# Nanobody mutations against a Proteiniphilum monooxygenase

The target is an antibiotic biosynthesis monooxygenase from Proteiniphilum sp. X52: MAEIEVHSEQLEAYLAAAKEIQQKSLAEEPGVLCLFATQMKEDNNSFRILEIYASQEAYQHHIQTAHFQKYKQGTLHMVKSLKLQDLTPLDRETMKSIFKRMK

The starting binder is a nanobody: QVQLVESGGGLVQAGDSLRLSCAASGRTFGILVMAWFRQAPGKEREFVAAIDWLAGGTYYADSVRGRFTISKDNAKNTVNLRMNSLKSEDTAIYYCAASKEVVFSDIYSSIRYNYWGQGTQVTVSS

Backbone model:
Amino acid sequence: MAEIEVHSEQLEAYLAAAKEIQQKSLAEEPGVLCLFATQMKEDNNSFRILEIYASQEAYQHHIQTAHFQKYKQGTLHMVKSLKLQDLTPLDRETMKSIFKRMK
Amino acid sequence: QVQLVESGGGLVQAGDSLRLSCAASGRTFGILVMAWFRQAPGKEREFVAAIDWLAGGTYYADSVRGRFTISKDNAKNTVNLRMNSLKSEDTAIYYCAASKEVVFSDIYSSIRYNYWGQGTQVTVSS
């Protein structure tokens, strides 16, 4: 889980950069299983991103890609704060069904 | 849950170079920044340098800019501080620090770092 706050004057630029990295990561990296980005309703500048990787090696590969590094360096001035949390999935079988119901 | 261990301190003469190393172990996932701070006797702990763990961007105190270089090795979970042109003013205990949260406007403040090493003494004689 990534928790991100951006400077308000950078919001539009950040949304564009975030969309690009998410699309490219999912298209080019089979080890990136989920990048589910959400924006807080009460604070437009705050985001919660659920990230699921196939393995620790898949995560290490992701952060070393050219598209991740371009995103990270290009957005440094936009990001006010960042926090990463390591989470355990509770039920992998039920997780397979969660996204099947989204239309 | 993160352990930080510094090495490379010692006694050197003014103008010499020294390389500090810090190894991170334990639950290191989510580290976003690693930094060096220093504390001379009777003084407050002061920022020296920091590195963005993911992007590799570097930050330096004005007093060390151009003389010190911070670098990282993600494969070994280590951060290094190469110190050139050492001065007597650089005499201090040097601490490695890390955080799993970063506020970029406040990267130089010690309160933002949750994990600390034991420190390594650097002494620069004239």
């Amino acid at each position: 889980m990534a928790e991100i706050e951006v400077h308000s004057e950078q919001l539009e630029a950040y949304l564009a950069a975030a969309k690009e990295i998410q699309q490219k990561s999912l298209a080019e990296e089979p080890g990136v299983l989920c990048l589910f980005a959400t924006q807080m309703k009460e604070d437009n500048n705050s985001f919660r991103i659920l990230e699921i990787y196939a393995s620790q090696e898949a995560y290490q590969h992701h952060i070393q890609t050219a598209h991740f590094q371009k995103y990270k360096q290009g957005t440094l001035h936009m990001v006010k704060s960042l926090k990463l949390q390591d989470l355990t999935p509770l039920d992998r079988e039920t997780m397979k069904s969660i996204f099947k119901r989204m239309k | 849950q993160v352990q930080l261990v510094e090495s490379g301190g010692g006694l050197v003469q003014a103008g010499d170079s020294l390389r500090l190393s810090c190894a991170a172990s334990g639950r290191t996932f989510g580290i976003l920044v690693m930094a060096w701070f220093r504390q001379a006797p009777g003084k407050e702990r002061e920022f020296v340098a920091a590195i963005d763990w993911l992007a590799g961007g570097t930050y330096y105190a004005d007093s060390v800019r151009g003389r010190f270089t911070i670098s990282k090795d993600n494969a070994k979970n280590t951060v290094n501080l190469r110190m050139n042109s050492l001065k007597s003013e650089d005499t201090a205990i040097y601490y490695c620090a890390a955080s799993k949260e970063v506020v970029f406007s406040d990267i130089y403040s010690s309160i933002r770092y949750n994990y600390w090493g034991q420190g390594t003494q650097v002494t620069v004689s004239s």

The site spans a helical stretch of the target, from Q56 to L76, and a strand with flanking loop residues, from V79 to D86. All structures and binding effects described here come from computation, not experiment.

Numbering runs sequentially along each chain, without an antibody scheme. Mutations are always in the binder, and the residues they contact are the target's. Each candidate is built from and compared with the baseline, the best design up to that point.

## The three loops against helix and strand

Binder L32, in CDR1, rests against target L82, K83 and L84. What does L to Y at position 32 do?

Prediction: The candidate is far less likely to bind, and the model finds no reliable placement. The ring may be too bulky to fit against the strand.

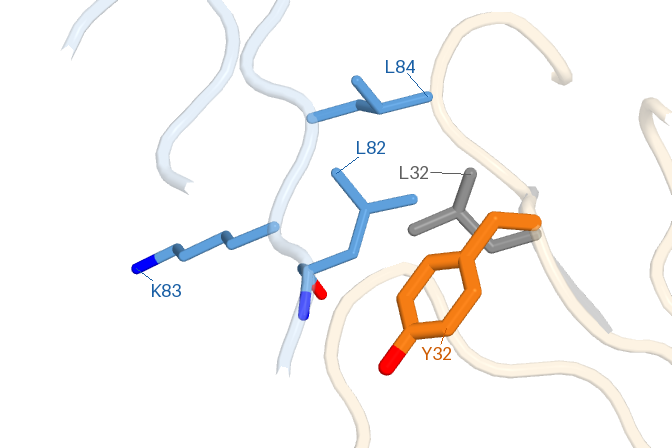
L to Y at position 32 near target L82, K83 and L84, with the old side chain gray, the new one orange and target residues blue. Here and below, any dashes link polar atoms that lie close in one sampled model; the description keeps to bonds found in a majority of the models.

G30 only grazes target L84, while L54, in CDR2, contacts I63, F68 and K72 and makes a backbone hydrogen bond to Q69. What follows from G to R at position 30 with L to F at position 54?

Prediction: Modelled binding is worse. R30 forms a salt bridge with D86 and F54 keeps the packing, but the bonds to Q69 and, from binder A55, to Q73 disappear. The larger ring may displace the loop.

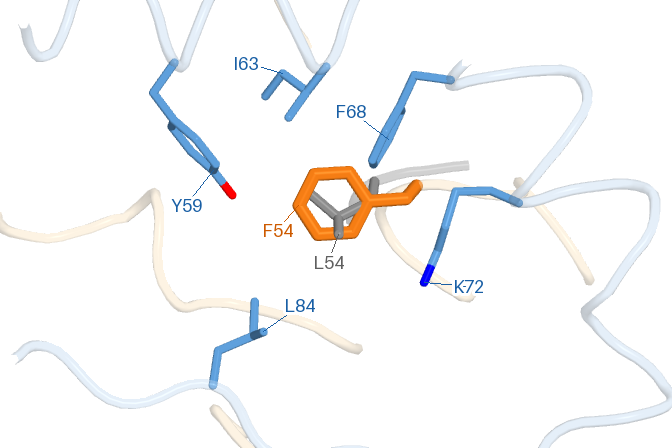
L to F at position 54 near target I63, F68 and K72.

D52, in CDR2, brushes target K72 and L76. F104, in CDR3, lies against L76 and V79 and pairs backbones with K80. How do D to Y at position 52 and F to W at position 104 fare?

Prediction: They are predicted to bind far worse, with no dependable pose. Either enlargement could crowd the area around L76.

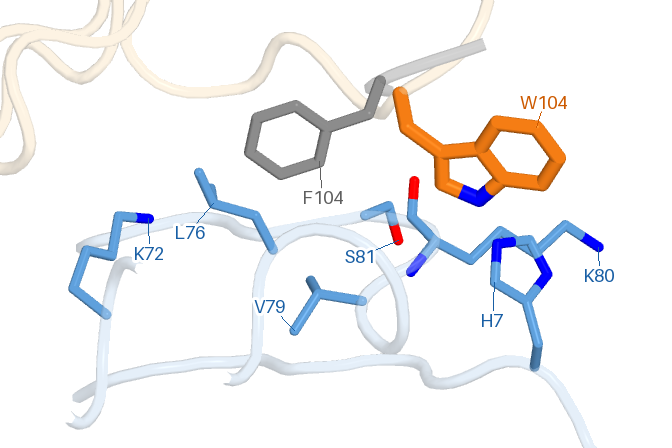
F to W at position 104, overlaid on the earlier pose, near target L76, V79 and K80.

F29, in CDR1, contacts target Y59 and D86, and G30 skims L84. What about F to L at position 29 with G to T at position 30?

Prediction: The pair is predicted to bind better and becomes the baseline. L29 meets Q56 and Y59, while T30 covers L84 and D86. Threonine plausibly fills space that glycine leaves empty, though neither mutation is tested alone.

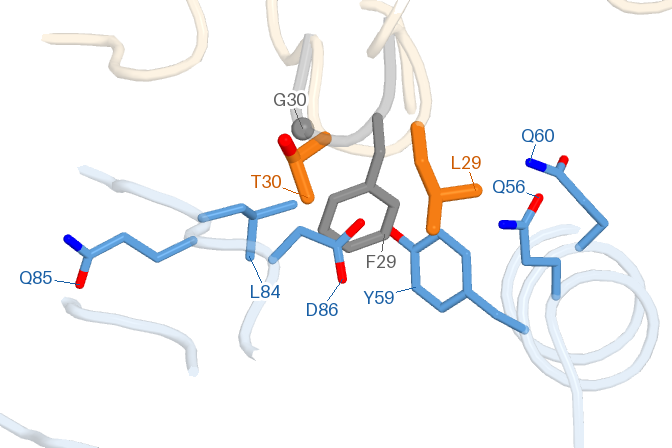
F to L at position 29 and G to T at position 30 near target Q56, Y59, L84 and D86.

L32 lies on the target strand, D52 near K72, and L54 against I63, F68 and K72. What happens with L to R at position 32, D to Y at position 52 and L to I at position 54?

Prediction: Binding is far less likely by the model, which settles on no pose. Arginine probably suits the strand's leucines poorly, but the causes cannot be separated.

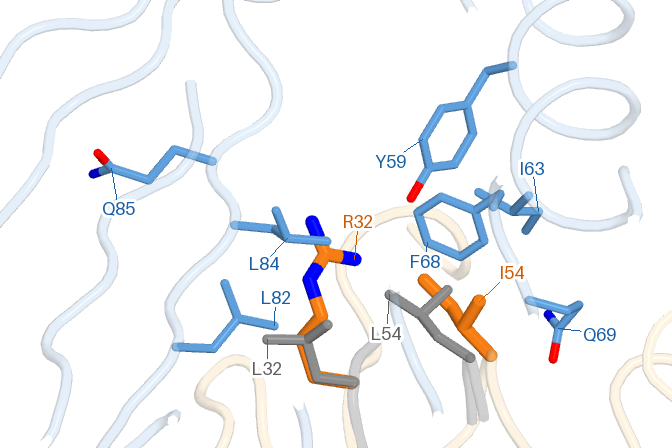
L to I at position 54 and L to R at position 32, overlaid on the earlier pose, near target I63, F68, L82 and L84.

L32 touches target L82 through L84, and L54 touches I63, F68 and K72. How do L to I at position 32 and L to E at position 54 compare?

Prediction: This candidate is predicted to bind worse. I32 keeps leucine's partners. E54 trades the I63 contact for a hydrogen bond to Y59 and a salt bridge with K72. Burying a charge beside F68 may cost more than these bonds return.

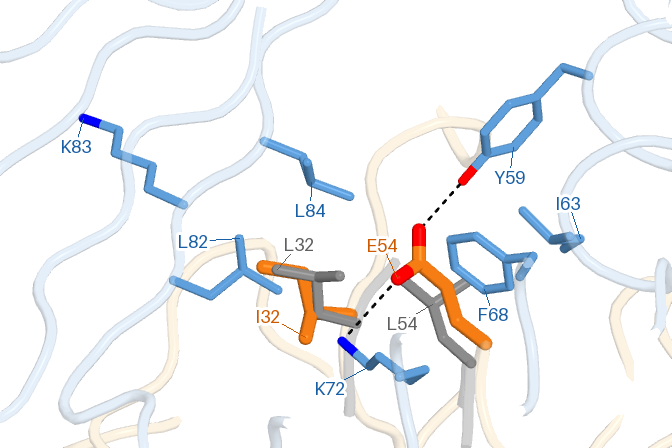
L to E at position 54 and L to I at position 32 near target Y59, F68, K72 and L82.

## The strand and its flanks

F104 spans target L76 and V79 and bonds to the K80 backbone. What does F to L at position 104 do?

Prediction: By the model, it is far less likely to bind. L104 retains only L76, and binder K100 loses its backbone bond to L84. The aromatic ring seems to hold CDR3 in register along the strand.

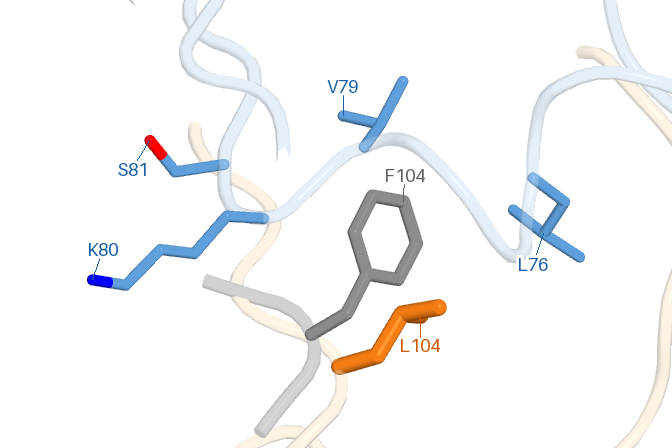
F to L at position 104 near target L76, V79 and K80.

L32 sits against target L82, K83 and L84. What is the effect of L to M at position 32?

Prediction: Expected binding is far worse. M32 reaches both leucines but misses K83. Given the tyrosine result, this spot appears to select for shape as well as hydrophobicity.

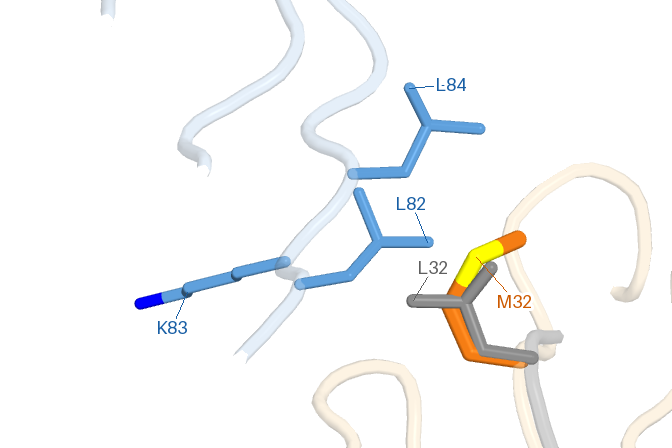
L to M at position 32 near target L82, K83 and L84.

L32 contacts the target strand, and D52 lightly meets K72 and L76. What comes of L to I at position 32 with D to Y at position 52?

Prediction: The pair is predicted to bind far worse and cannot be placed reliably. I32 allows a pose in an earlier candidate, whereas Y52 never does, so tyrosine is the likelier obstacle.

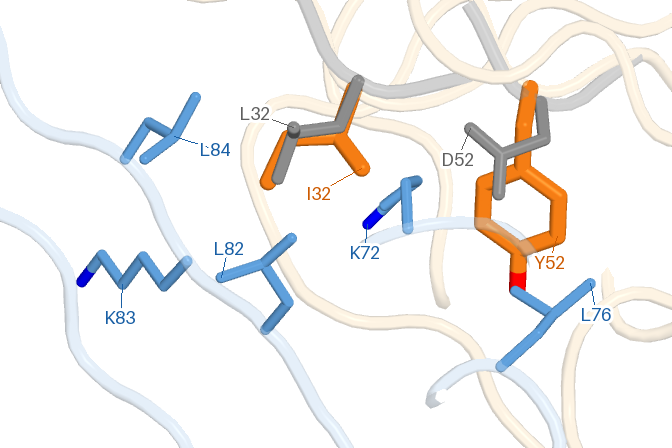
L to I at position 32 and D to Y at position 52, overlaid on the earlier pose, near target K72, L76 and L82.

## CDR1 and CDR2 around the helices

T30 covers target L84 and D86, and L54 lies against I63, F68 and K72. How do T to V at position 30 and L to P at position 54 fare?

Prediction: The model makes binding far less likely and offers no trustworthy pose. Proline lacks an amide hydrogen and restricts the backbone, which may disturb CDR2; valine's share is unknown.

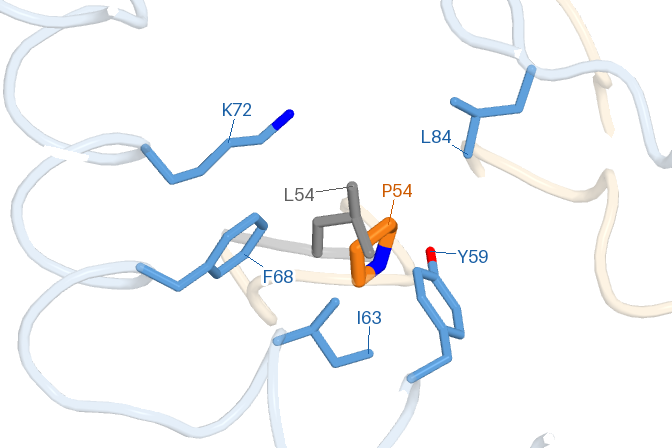
L to P at position 54 near target I63, F68 and K72.

L29 meets target Q56 and Y59. A55 touches K72 and bonds to Q73, and V102 pairs with L82 and rests against it. What follows from L to I at position 29, A to Q at position 55 and V to S at position 102?

Prediction: Modelled binding is far worse, with no secure placement. Serine offers L82 less nonpolar surface, but with every loop changed, the cause stays open.

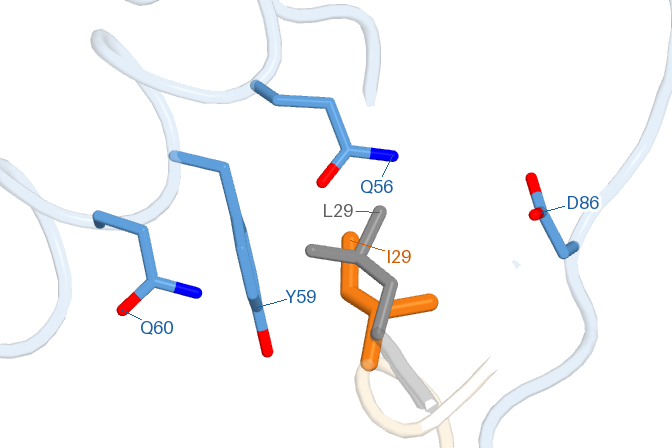
L to I at position 29 near target Q56, Y59 and D86.

L29 contacts target Q56 and Y59, L54 contacts I63, F68 and K72, and K100 pairs backbones with L84. What about L to R at position 29, L to I at position 54 and K to S at position 100?

Prediction: The candidate is less likely to bind, by the model. R29 gains a salt bridge with D86 but leaves Y59, and I54 loses K72 and the Q69 bond. Those losses may dominate, since S100 preserves the backbone pairing.

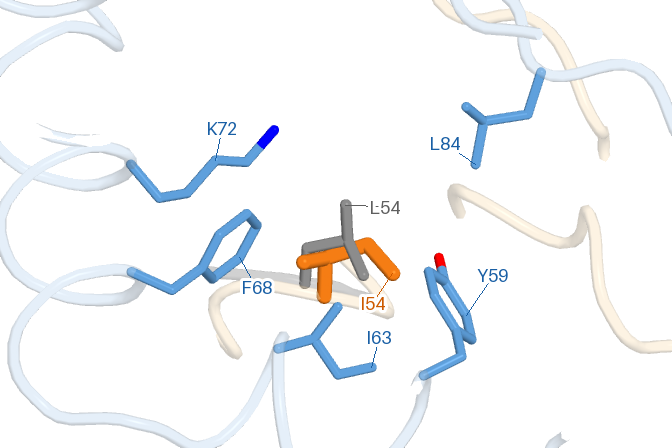
L to I at position 54 near target I63, F68 and K72.

T30 lies against target L84 and D86. What does T to P at position 30 do?

Prediction: It is predicted to bind far worse. P30 touches Y59 and L84 but leaves D86, and binder L29 loses Y59. Proline probably reshapes CDR1 at its neighbor's expense.

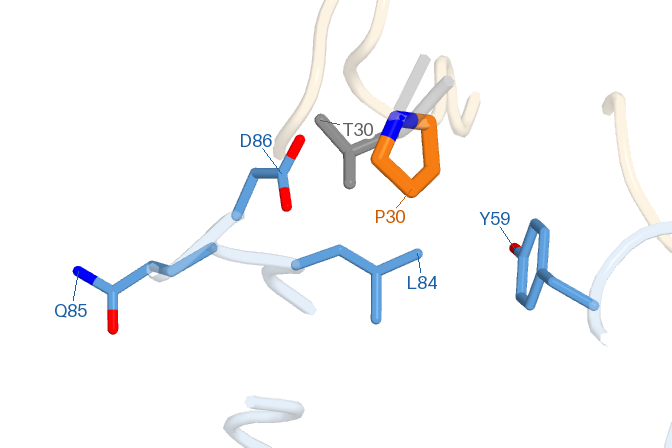
T to P at position 30 near target Y59, L84 and D86.

L29 rests on target Q56 and Y59, and L54 on I63, F68 and K72. How do L to N at position 29 and L to V at position 54 compare?

Prediction: Computed binding is worse. N29 hydrogen-bonds to D86 but gives up Y59, and V54 keeps only F68 and the Q69 bond. Binder D52 gains a salt bridge with K72, apparently too little to offset the lost packing.

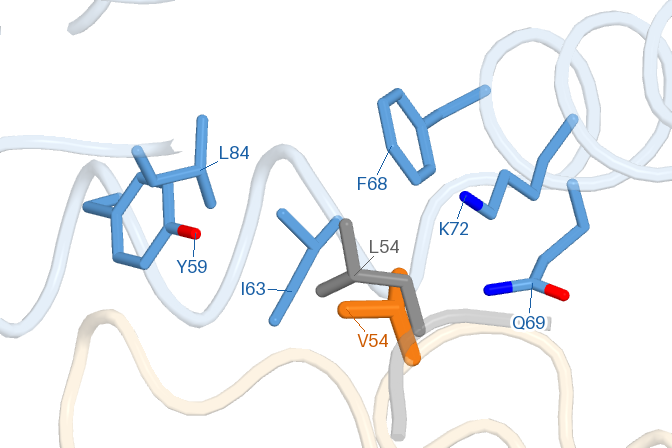
L to V at position 54 near target I63, F68, Q69 and K72.

L29 touches target Q56 and Y59, while L54 and A55 both meet K72. What happens with L to F at position 29, L to V at position 54 and A to K at position 55?

Prediction: Binding becomes far less likely in the model, and the pose is uncertain. F29 and V54 each permit a pose elsewhere, so K55, possibly repelled by K72, is the main suspect.

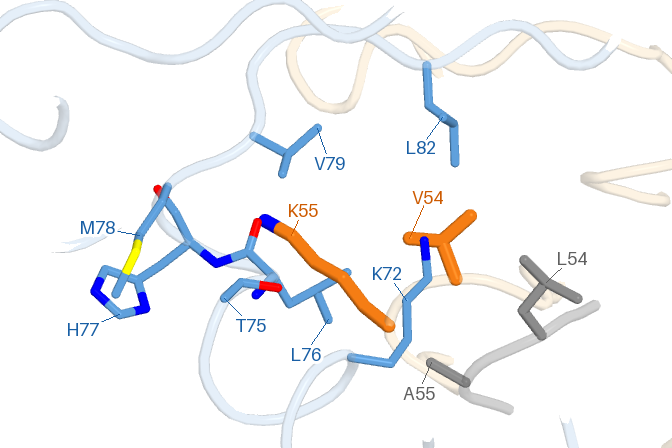
L to V at position 54 and A to K at position 55, overlaid on the earlier pose, near target K72, L76 and V79.

## The surface around target K72 and L76

A55 contacts target K72 and bonds to Q73, and F104 contacts L76, V79 and K80. What comes of A to G at position 55 with F to L at position 104?

Prediction: The pair is predicted to bind far worse. G55 only skims the helix, and D52 forms its salt bridge with K72. The V79 contact and the strand bonds to K80 and L84 vanish, as with L104 alone, so leucine may explain the decline.

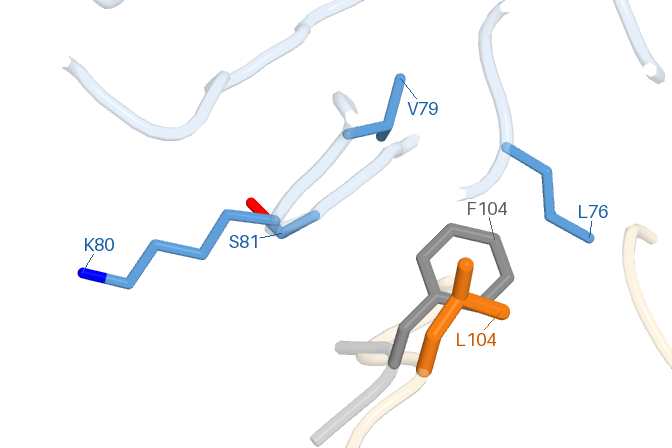
F to L at position 104 near target L76, V79 and K80.

F104 lies on target L76 and V79 and pairs with K80. What is the effect of F to Y at position 104?

Prediction: This candidate is more likely to bind, by the model, and becomes the baseline. Y104 keeps the same partners, so the contacts do not explain the gain.

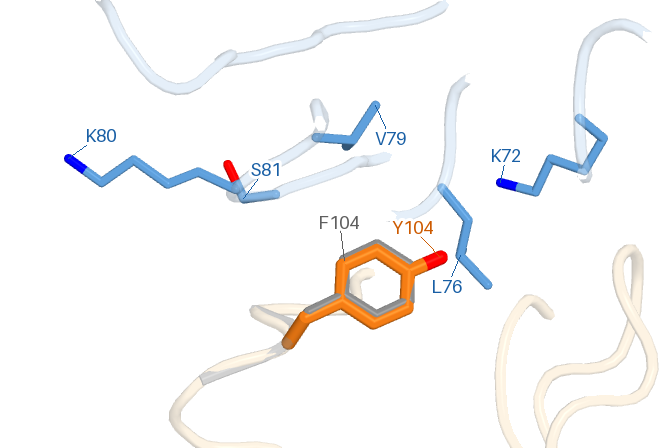
F to Y at position 104 near target K72, L76, V79 and K80.

A55 now touches target K72 and L76 and bonds to Q73. E101 rests on K83, and Y104 on L76 and V79. How do A to G at position 55, E to Y at position 101 and Y to F at position 104 fare?

Prediction: They are predicted to bind worse. Y101 adds L82 and D52 pairs with K72, but G55 loses the Q73 bond and binder V103 leaves S81. Undoing the favorable tyrosine at position 104 probably contributes.

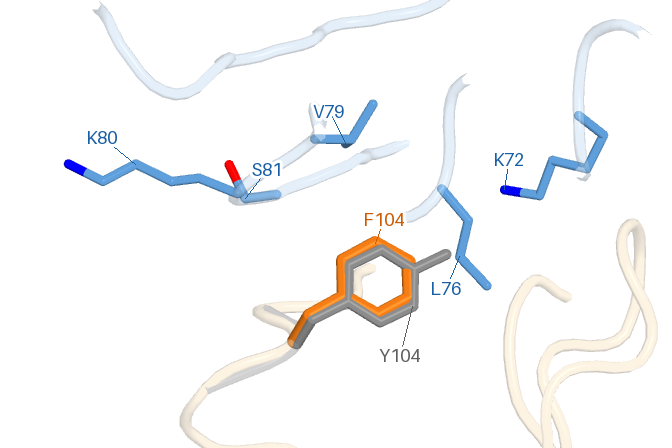
Y to F at position 104 near target K72, L76, V79 and K80.

In this baseline, L54 contacts target I63 and K72 and bonds to Q69. A55 meets K72, Q73 and L76, and G57 has no lasting partner. What follows from L to T at position 54, A to G at position 55 and G to T at position 57?

Prediction: The candidate is predicted to bind better and becomes the baseline. T54 contacts I63 and F68, keeps the Q69 bond and hydrogen-bonds to K72. G55 keeps the Q73 bond, while T57 bonds to Q73 and touches L76. Binder D52 forms a salt bridge with K72 and Y104 a hydrogen bond to it, though V103 leaves S81. Smaller side chains may let polar groups gather around K72, but no single mutation can take the credit.

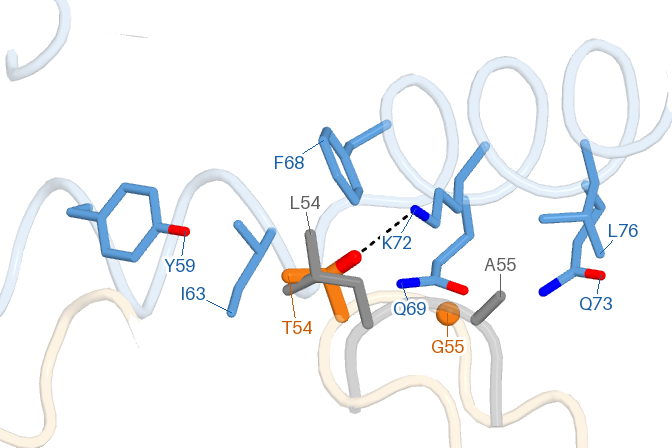
L to T at position 54 and A to G at position 55 near target I63, F68, Q69, K72 and Q73.

## What the target favors

The best design carries L29, T30, T54, G55, T57 and Y104. It has a confidently modelled interface and is predicted to bind far better than the start: QVQLVESGGGLVQAGDSLRLSCAASGRTLTILVMAWFRQAPGKEREFVAAIDWTGGTTYYADSVRGRFTISKDNAKNTVNLRMNSLKSEDTAIYYCAASKEVVYSDIYSSIRYNYWGQGTQVTVSS

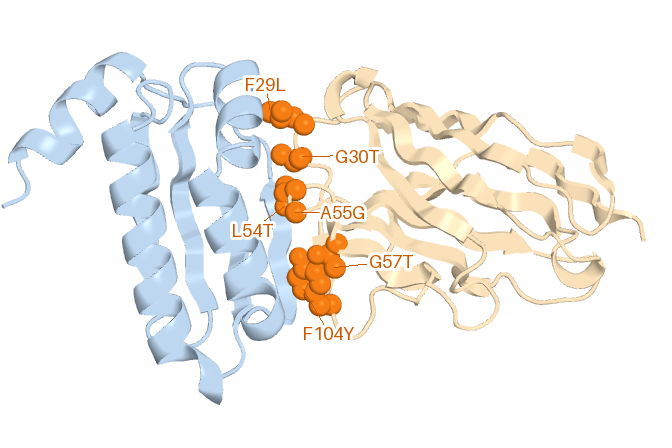
The final complex, with the target pale blue, the binder pale orange and side chains that differ from the start as orange spheres.

Along the target strand, the predictions favor backbone pairing from binder positions 100, 102 and 104, supported by an aromatic ring at 104, preferably tyrosine. In CDR1, they favor leucine at 32 against L82 through L84, and the combination of leucine at 29 against Y59 with threonine at 30. In CDR2, they favor compact residues together: D52, T54, G55 and T57, which bond to target Q69, K72 and Q73 while covering I63, F68 and L76.

The predictions argue against tyrosine or methionine at 32, proline at 30 and leucine at 104. Tyrosine at 52, proline at 54 and long side chains at 55 also look unfavorable, though they appear only in combinations. New salt bridges bring no predicted gain in candidates that also give up packing or backbone bonds.